The target was a cytochrome c from a Deltaproteobacteria bacterium, a member of a family of heme proteins best known for carrying electrons. The sequence used may represent one domain of the protein.

Target sequence: MASRRRVAPALAAPLALLAACGSGAAGPGTGSGTDVARGKGIYETRCAPCHGIGGGGDGPAAAAIEPKPRNFRDPAFWNGRTREQLRLAVEQGEPGTLMAPFEGTLSPAEIDDVVSYLQSFRPAAS

The binder was an 87-residue miniprotein with three helices.

Starting binder sequence: QSFRDAVKRLGRGFEKHSHATQMRILQILQQGFIAPITELERKAEALRNKPGRSKADEEEEAKLRRLAQGNKEPLQQLQDLEAALNA

Here is the predicted structure of the unmutated complex.
């Protein structure tokens, strides 16, 4: 019934580059520097089982983990935490916990992409 | 050495779940270690077989194998728990 078809994708939203990391699944990013669409894909495959698709610390495995996986939507998580600290946590994991290190399995660029994607969960300035 | 530490991280919430839910959680957690082990060992093997392998390639291979090994102990702890719950 409602098939508005042309308004969103094909309208050549002139500057959308068509390539917004939204609908297409496969954004046209090159992978050099920061590629947030690649970071999203990695996050959903590797991190979301514990941290949740929405970043709320509520993934399928979180129900039994104590302390709960970090909630990236919590403003307190971001207080005083630098990008480099996030990068290091992804690279090395959290010793003594069930968060596995990603060093060697993700390239430095892929880790940067994931960390950039995590910023999308950060609450707007309050 | 931290079989008990891995088990403690599952906490009291884990014990309250049904057997089926416990198995699903353990499988998700195990995959978090199996996938890196597989990838790290694949990359290390590629470097081992690289034509013209440099000293840096040798060092990277050794690092990747060490990282893979670090994931095997937690994986074994989870597998032992799974086996105990199925016994």
């Amino acid at each position: 019934m409602a098939s508005r078809r042309r308004v969103a994708p094909a309208l050549a939203a002139p500057l959308a580059l068509l390539a917004a990391c939204g609908s297409g699944a496969a954004g046209p990013g090159t992978g050099s520097g920061t590629d947030v669409a690649r970071g999203k894909g990695i996050y959903e495959t590797r991190c979301a089982p514990c941290h949740g698709i929405g970043g709320g610390g509520d993934g399928p495995a979180a129900a039994a983990i104590e302390p709960k996986p970090r909630n990236f939507r919590d403003p307190a998580f971001w207080n005083g935490r630098t990008r480099e600290q996030l990068r290091l946590a992804v690279e090395q994991g959290e010793p003594g916990t069930l968060m596995a290190p990603f060093e060697g399995t993700l390239s430095p660029a892929e880790i940067d992409d994931v960390v950039s994607y995590l910023q999308s969960f950060r609450p707007a300035a309050s | 050495q931290s079989f008990r530490d891995a088990v403690k991280r599952l906490g009291r919430g884990f014990e309250k779940h049904s057997h089926a839910t416990q198995m699903r959680i353990l499988q998700i957690l195990q995959q978090g270690f199996i996938a890196p082990i597989t990838e790290l060992e694949r990359k290390a093997e590629a470097l081992r077989n690289k034509p013209g392998r440099s000293k840096a390639d040798e060092e990277e291979e050794a690092k990747l194998r060490r990282l893979a090994q670090g994931n095997k102990e937690p994986l074994q702890q989870l597998q032992d728990l799974e086996a105990a719950l199925n016994a």

The site on the target consisted mostly of two loop stretches, one running from Pro60 to Pro67 and the other from Gly96 to Ser107, with Arg46, Pro49 and Cys50 contributed by helices. Every structure and every judgment of binding here was computed, and none has experimental support.

Each design was made from the best one so far, called the current lead, and compared with it. The starting binder held that role first, although the prediction could not place it on the target with confidence.

The first design, E39Y, was predicted to be a worse binder than the current lead. It replaced a negatively charged glutamate in the binder's second helix with a large aromatic residue. Neither version had a reliable position on the target, so there were no contacts to explain the decline.

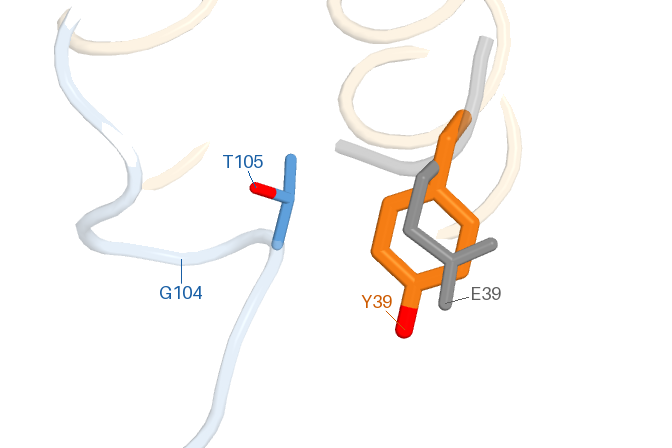
The E39Y change near target Gly104 and Thr105, with the old side chain in gray, the new one in orange and target residues in blue. Here and below, any dashes link polar atoms that lie close in one sampled model; the discussion ignores those that don't recur across predictions.

Next came L64M, which tended to leave predicted binding alone. This third-helix change exchanged a branched hydrophobic side chain for a more flexible one of similar size. The binder's placement remained uncertain, and the current lead was kept.

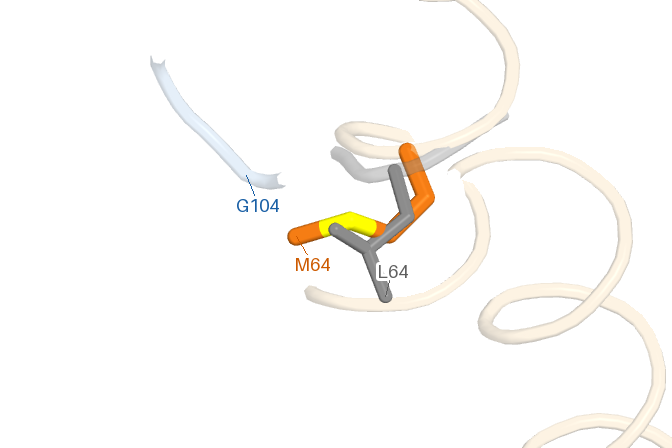
The L64M change, shown with target Gly104.

The binder bearing L10A, F33M and E39D was predicted to engage the target less tightly than the current lead. These changes trimmed a leucine in the first helix and, in the second, removed an aromatic ring and shortened an acidic side chain. With no dependable model of the complex, the loss could not be traced to any one of them.

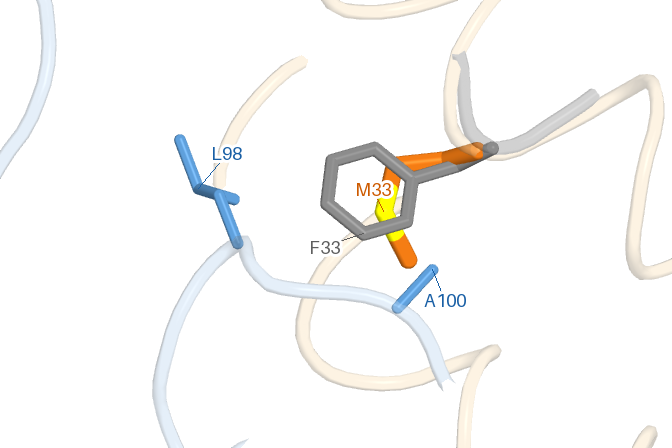
The F33M change beside target Leu98 and Ala100, with the old binder laid onto the new pose.

Following L10V, H17R and L40K, the binder was expected to hold the target less tightly. The first helix received a smaller hydrophobic residue, while the loop after it and the second helix each gained a positive charge. Valine suits helices less well than leucine, but the complex was too uncertain to show whether that mattered.

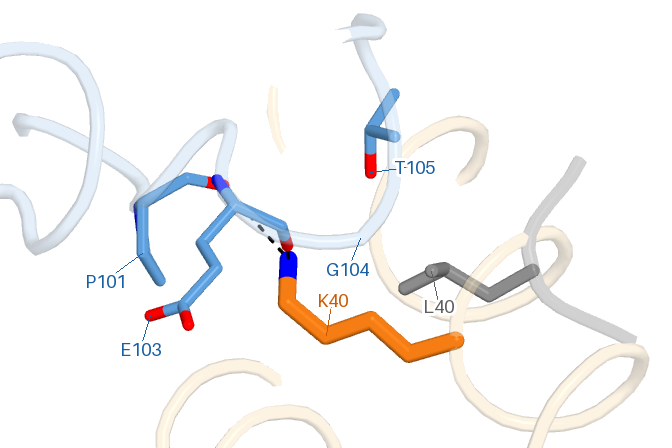
The L40K change, shown with target Pro101, Glu103, Gly104 and Thr105.

With I28Y, F33W and L67Y, the modelled complex appeared less stable than that of the current lead. All three introduced larger aromatic side chains, two in the second helix and one in the third. Such rings can bury considerable surface when a partner has room for them, but here no well-defined interface emerged.

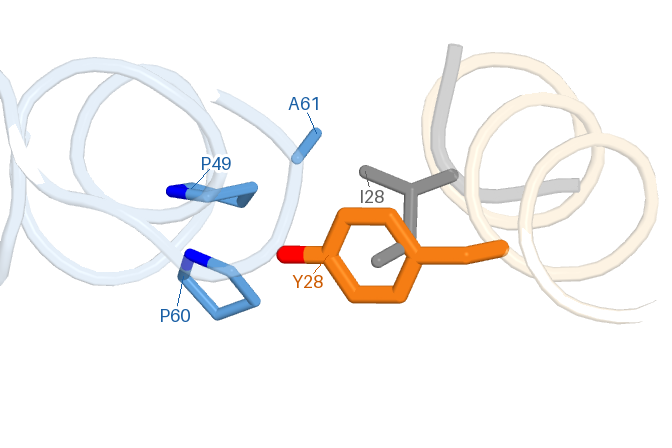
The I28Y change, shown with target Pro49, Pro60 and Ala61.

The N49K design was predicted to be about as good a binder as the current lead. It replaced a neutral amide with a positive charge at the end of the second helix. The binding arrangement stayed unresolved, and the change was not kept.

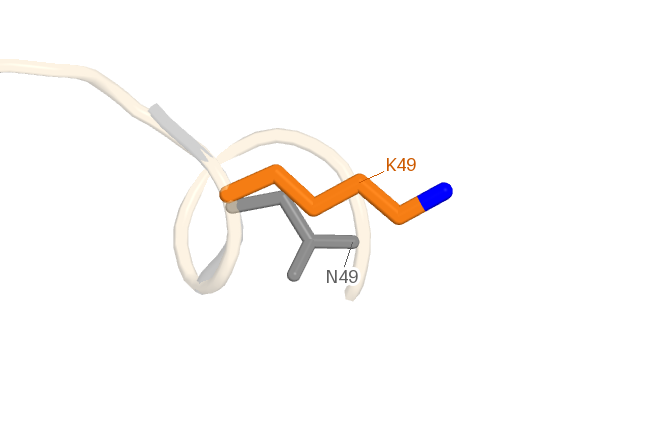
The N49K change, with no target residue close enough to be drawn.

Then came N71D, which tended to worsen predicted binding. Aspartate has nearly the shape of asparagine, but it carries a negative charge and lacks the amide's ability to donate hydrogen bonds. Either difference might have mattered at this third-helix position, though no trustworthy contacts were available to decide.

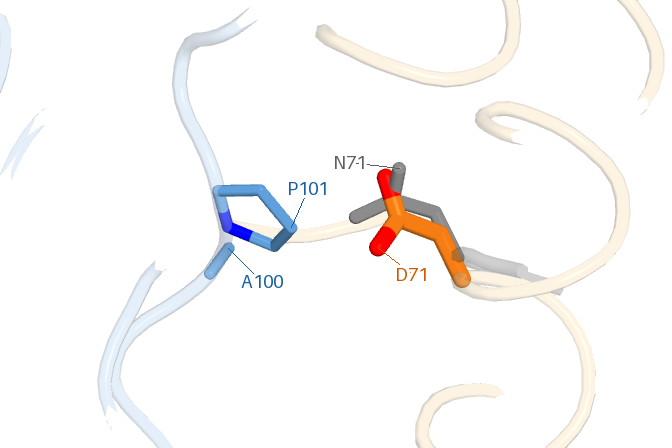
The N71D change, shown with target Ala100 and Pro101.

The binder bearing H17E was expected to engage the target about as tightly as the current lead. Putting an acidic residue in the loop between the first two helices left the binder without a clear docking position, and His17 was retained.

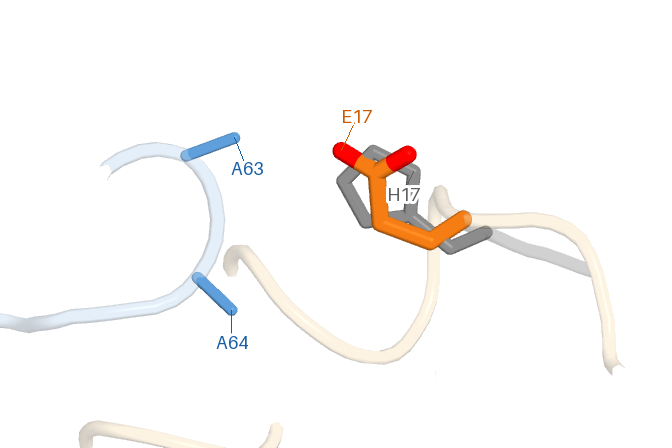
The H17E change, shown with target Ala63 and Ala64.

After R9L, the binder was predicted to hold the target about as tightly as before. A long, charged hydrogen-bond donor in the first helix became a hydrophobic residue. The model still could not settle where the binder sat, so Arg9 stayed.

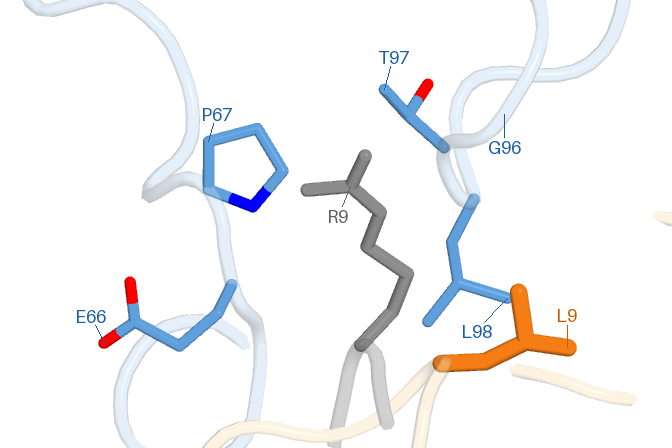
The R9L change, shown with target Glu66, Pro67, Gly96, Thr97 and Leu98.

With L10G, the computed complex appeared about as stable as that of the current lead. Glycine removes the side chain entirely and usually weakens a helix. A tie between two poorly placed binders, however, says little about what a residue would contribute to a formed interface. The starting sequence remained the current lead.

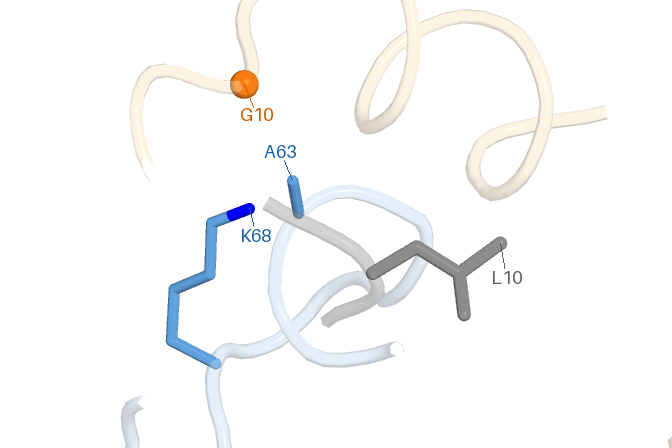
The L10G change with target Ala63 and Lys68, the old binder laid onto the new pose.

The design combining F33E, N71H and P74R was predicted to be a far better binder than the current lead. For the first time, the binder had a confident position on the target. In its third helix, Arg74 formed hydrogen bonds to the backbone of target Leu98 and Met99 and lay against Ala100, while His71 rested on target Pro101. Glu33, in the second helix, only grazed target Leu98 and Ala100.

The chemistry suggested why. Loops often expose backbone carbonyls, which arginine can reach with its hydrogen-bond donors, and a histidine ring can sit well against proline. Removing Pro74 may also have made the third helix more regular. Because the changes arrived together, none could be credited alone. All three were carried forward in the new current lead.

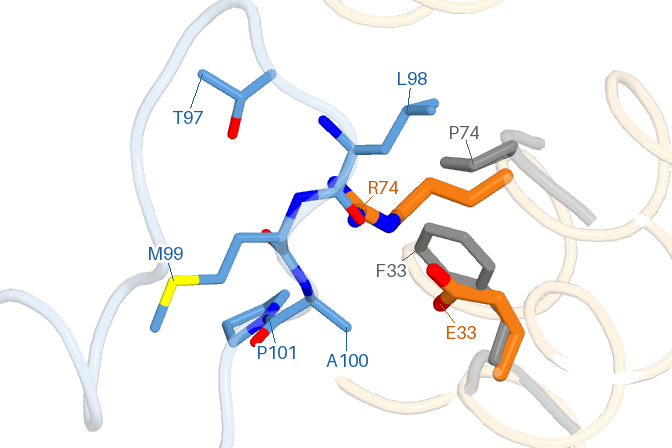
The P74R and F33E changes, shown with target Thr97, Leu98, Met99, Ala100 and Pro101.

Next came A6Q, A35E and R74Y, which together greatly worsened predicted binding. In the current lead, Ala6 of the first helix nestled against target Thr97 and Leu98, Ala35 of the second just brushed target Arg46, and Arg74 bonded to the target backbone. The variant could no longer be placed reliably. Glutamine may have crowded a space suited to alanine, and tyrosine probably could not reproduce arginine's hydrogen bonds. Glu35 might have paired with target Arg46, but its effect could not be separated from the others.

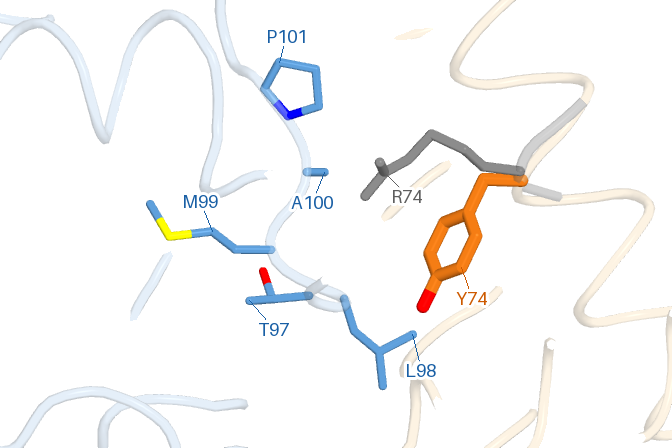
The R74Y change beside target residues Thr97 to Pro101, with the variant laid onto the earlier design's pose.

The binder bearing F3L was predicted to engage the target far less tightly than the current lead. Phe3, near the start of the first helix, had packed against target Leu98, and with leucine there the binding arrangement became uncertain again. As a single change, this was especially informative. Leucine is also hydrophobic, so the position apparently needed something more, probably the reach and broad face of the aromatic ring.

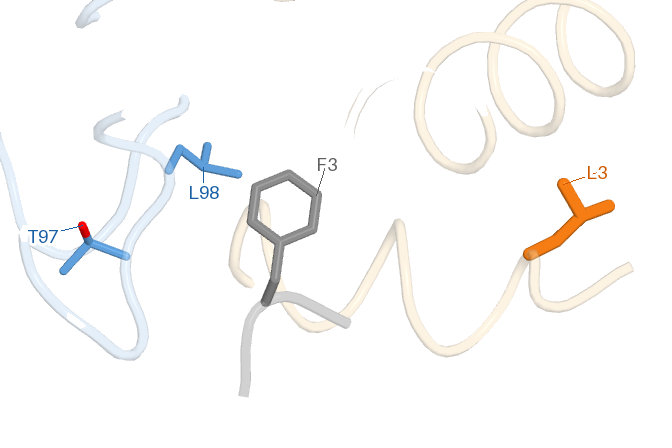
The F3L change beside target Thr97 and Leu98, with the variant laid onto the earlier design's pose.

Following P36N, the binder was predicted to hold the target more tightly. Pro36, in the second helix, had made only glancing contact with target Arg46 and Thr105. Asn36 fitted against target Phe102 and Thr105 and formed a hydrogen bond to Thr105. Elsewhere, binder Leu10 gained contact with target Ile65 and binder Leu64 with target Gly104, while Arg74 lost its hydrogen bond to the Met99 backbone.

The amide offered polar groups that proline lacks, and removing proline may have let the helix settle more closely against the target. The shifts elsewhere suggested that the benefit was not purely local. This design became the current lead.

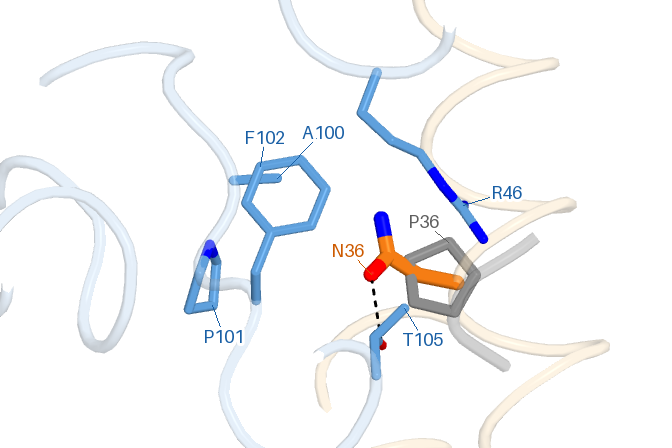
The P36N change, shown with target Arg46, Ala100, Pro101, Phe102 and Thr105.

With F3M, K43E and K63R, the modelled complex appeared far less stable than that of the current lead. Beforehand, Phe3 had rested on target Leu98, Lys43 in the second helix had donated hydrogen bonds to the backbone of target Gly104 and Thr105, and Lys63 in the third had formed a salt bridge with target Glu103. Afterwards, no reliable placement remained.

Losing the ring at position 3 was a plausible cause, given the F3L result. Glutamate at 43 would also be a poor partner for backbone carbonyls, whereas arginine at 63 at least preserved the charge. These remained inferences, since the changes were made together.

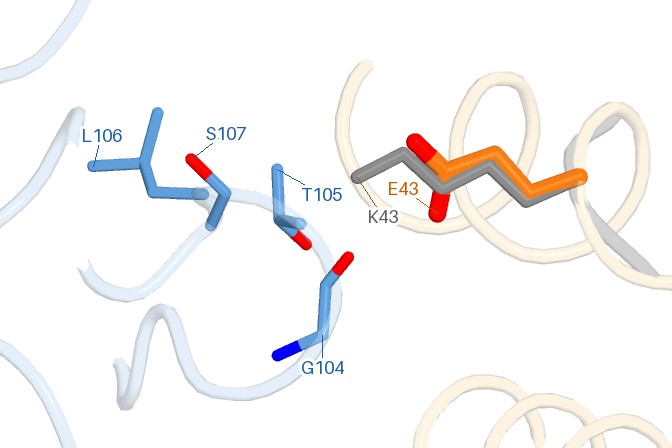
The K43E change beside target Gly104, Thr105, Leu106 and Ser107, with the variant laid onto the earlier design's pose.

The design with E33L, A35W and N36S, all in the second helix, was predicted to be about as good a binder as the current lead. Leu33, like Glu33, scarcely reached target Ala100. Trp35 spread across target Arg46, Phe102 and Thr105, where alanine had only skimmed Arg46. Ser36 still lay against Thr105 but lacked asparagine's hydrogen bond and its contact with Phe102. Meanwhile, binder Arg74 moved from target Ala100 to Pro101 and lost its bond to the Leu98 backbone. The added packing may have offset the lost hydrogen bonds, and the current lead was kept.

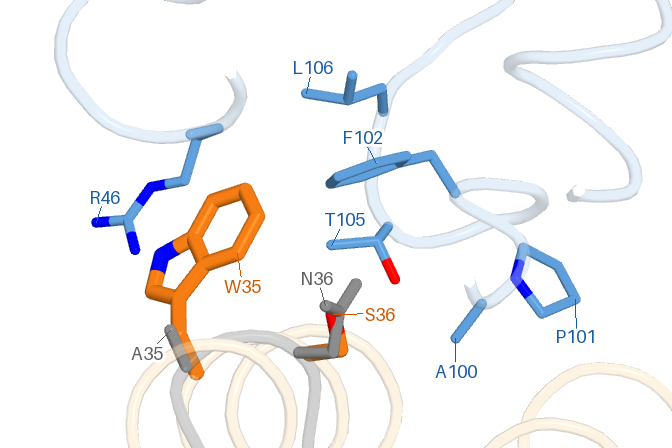
The N36S and A35W changes, shown with target Arg46, Ala100, Pro101, Phe102, Thr105 and Leu106.

The best design overall therefore carried F33E, P36N, N71H and P74R. It had a confidently modelled interface and was predicted to bind far better than the starting binder.

Final binder sequence: QSFRDAVKRLGRGFEKHSHATQMRILQILQQGEIANITELERKAEALRNKPGRSKADEEEEAKLRRLAQGHKERLQQLQDLEAALNA

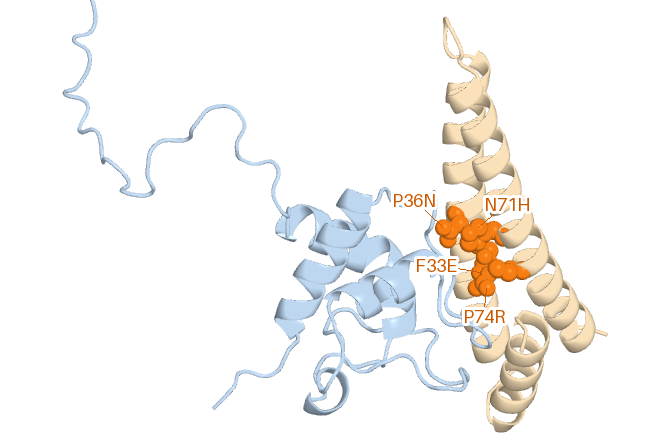
The whole final complex, with the target in pale blue, the binder in pale orange and the side chains that differ from the start as orange spheres.

For this target, the predictions favored hydrophobic cover over the loops, combined with hydrogen bonds to their backbone. The clearest preference was for phenylalanine at binder position 3, against target Leu98. In the final model, the binder's small Ala6 and hydrophobic Leu10 also met Leu98, and its Leu10, Phe14, His17, Ile25 and Ile28 covered the target loop from Pro60 to Ile65. Binder Leu40 and Leu64 lay over target Gly104, with Leu67 against Glu103.

On the polar side, the favored binder offered Arg74 to the backbone of target Leu98, His71 to the ring and backbone of Pro101, Lys43 to the backbone of Gly104 and Thr105, and Arg9 to that of Glu66 and Gly96. Its Lys63 matched the charge of target Glu103, although none of these residues was tested alone in a well-placed binder. At binder position 36, asparagine was preferred to proline beside target Phe102 and Thr105, while serine held level in the company of Leu33 and Trp35. Position 33 lay at the fringe and seemed tolerant.

The predictions argued most directly against shrinking Phe3 to leucine or keeping proline at 36. More tentatively, because the evidence came from combined changes, they disfavored enlarging Ala6, replacing Arg74 with tyrosine and reversing the charge of Lys43.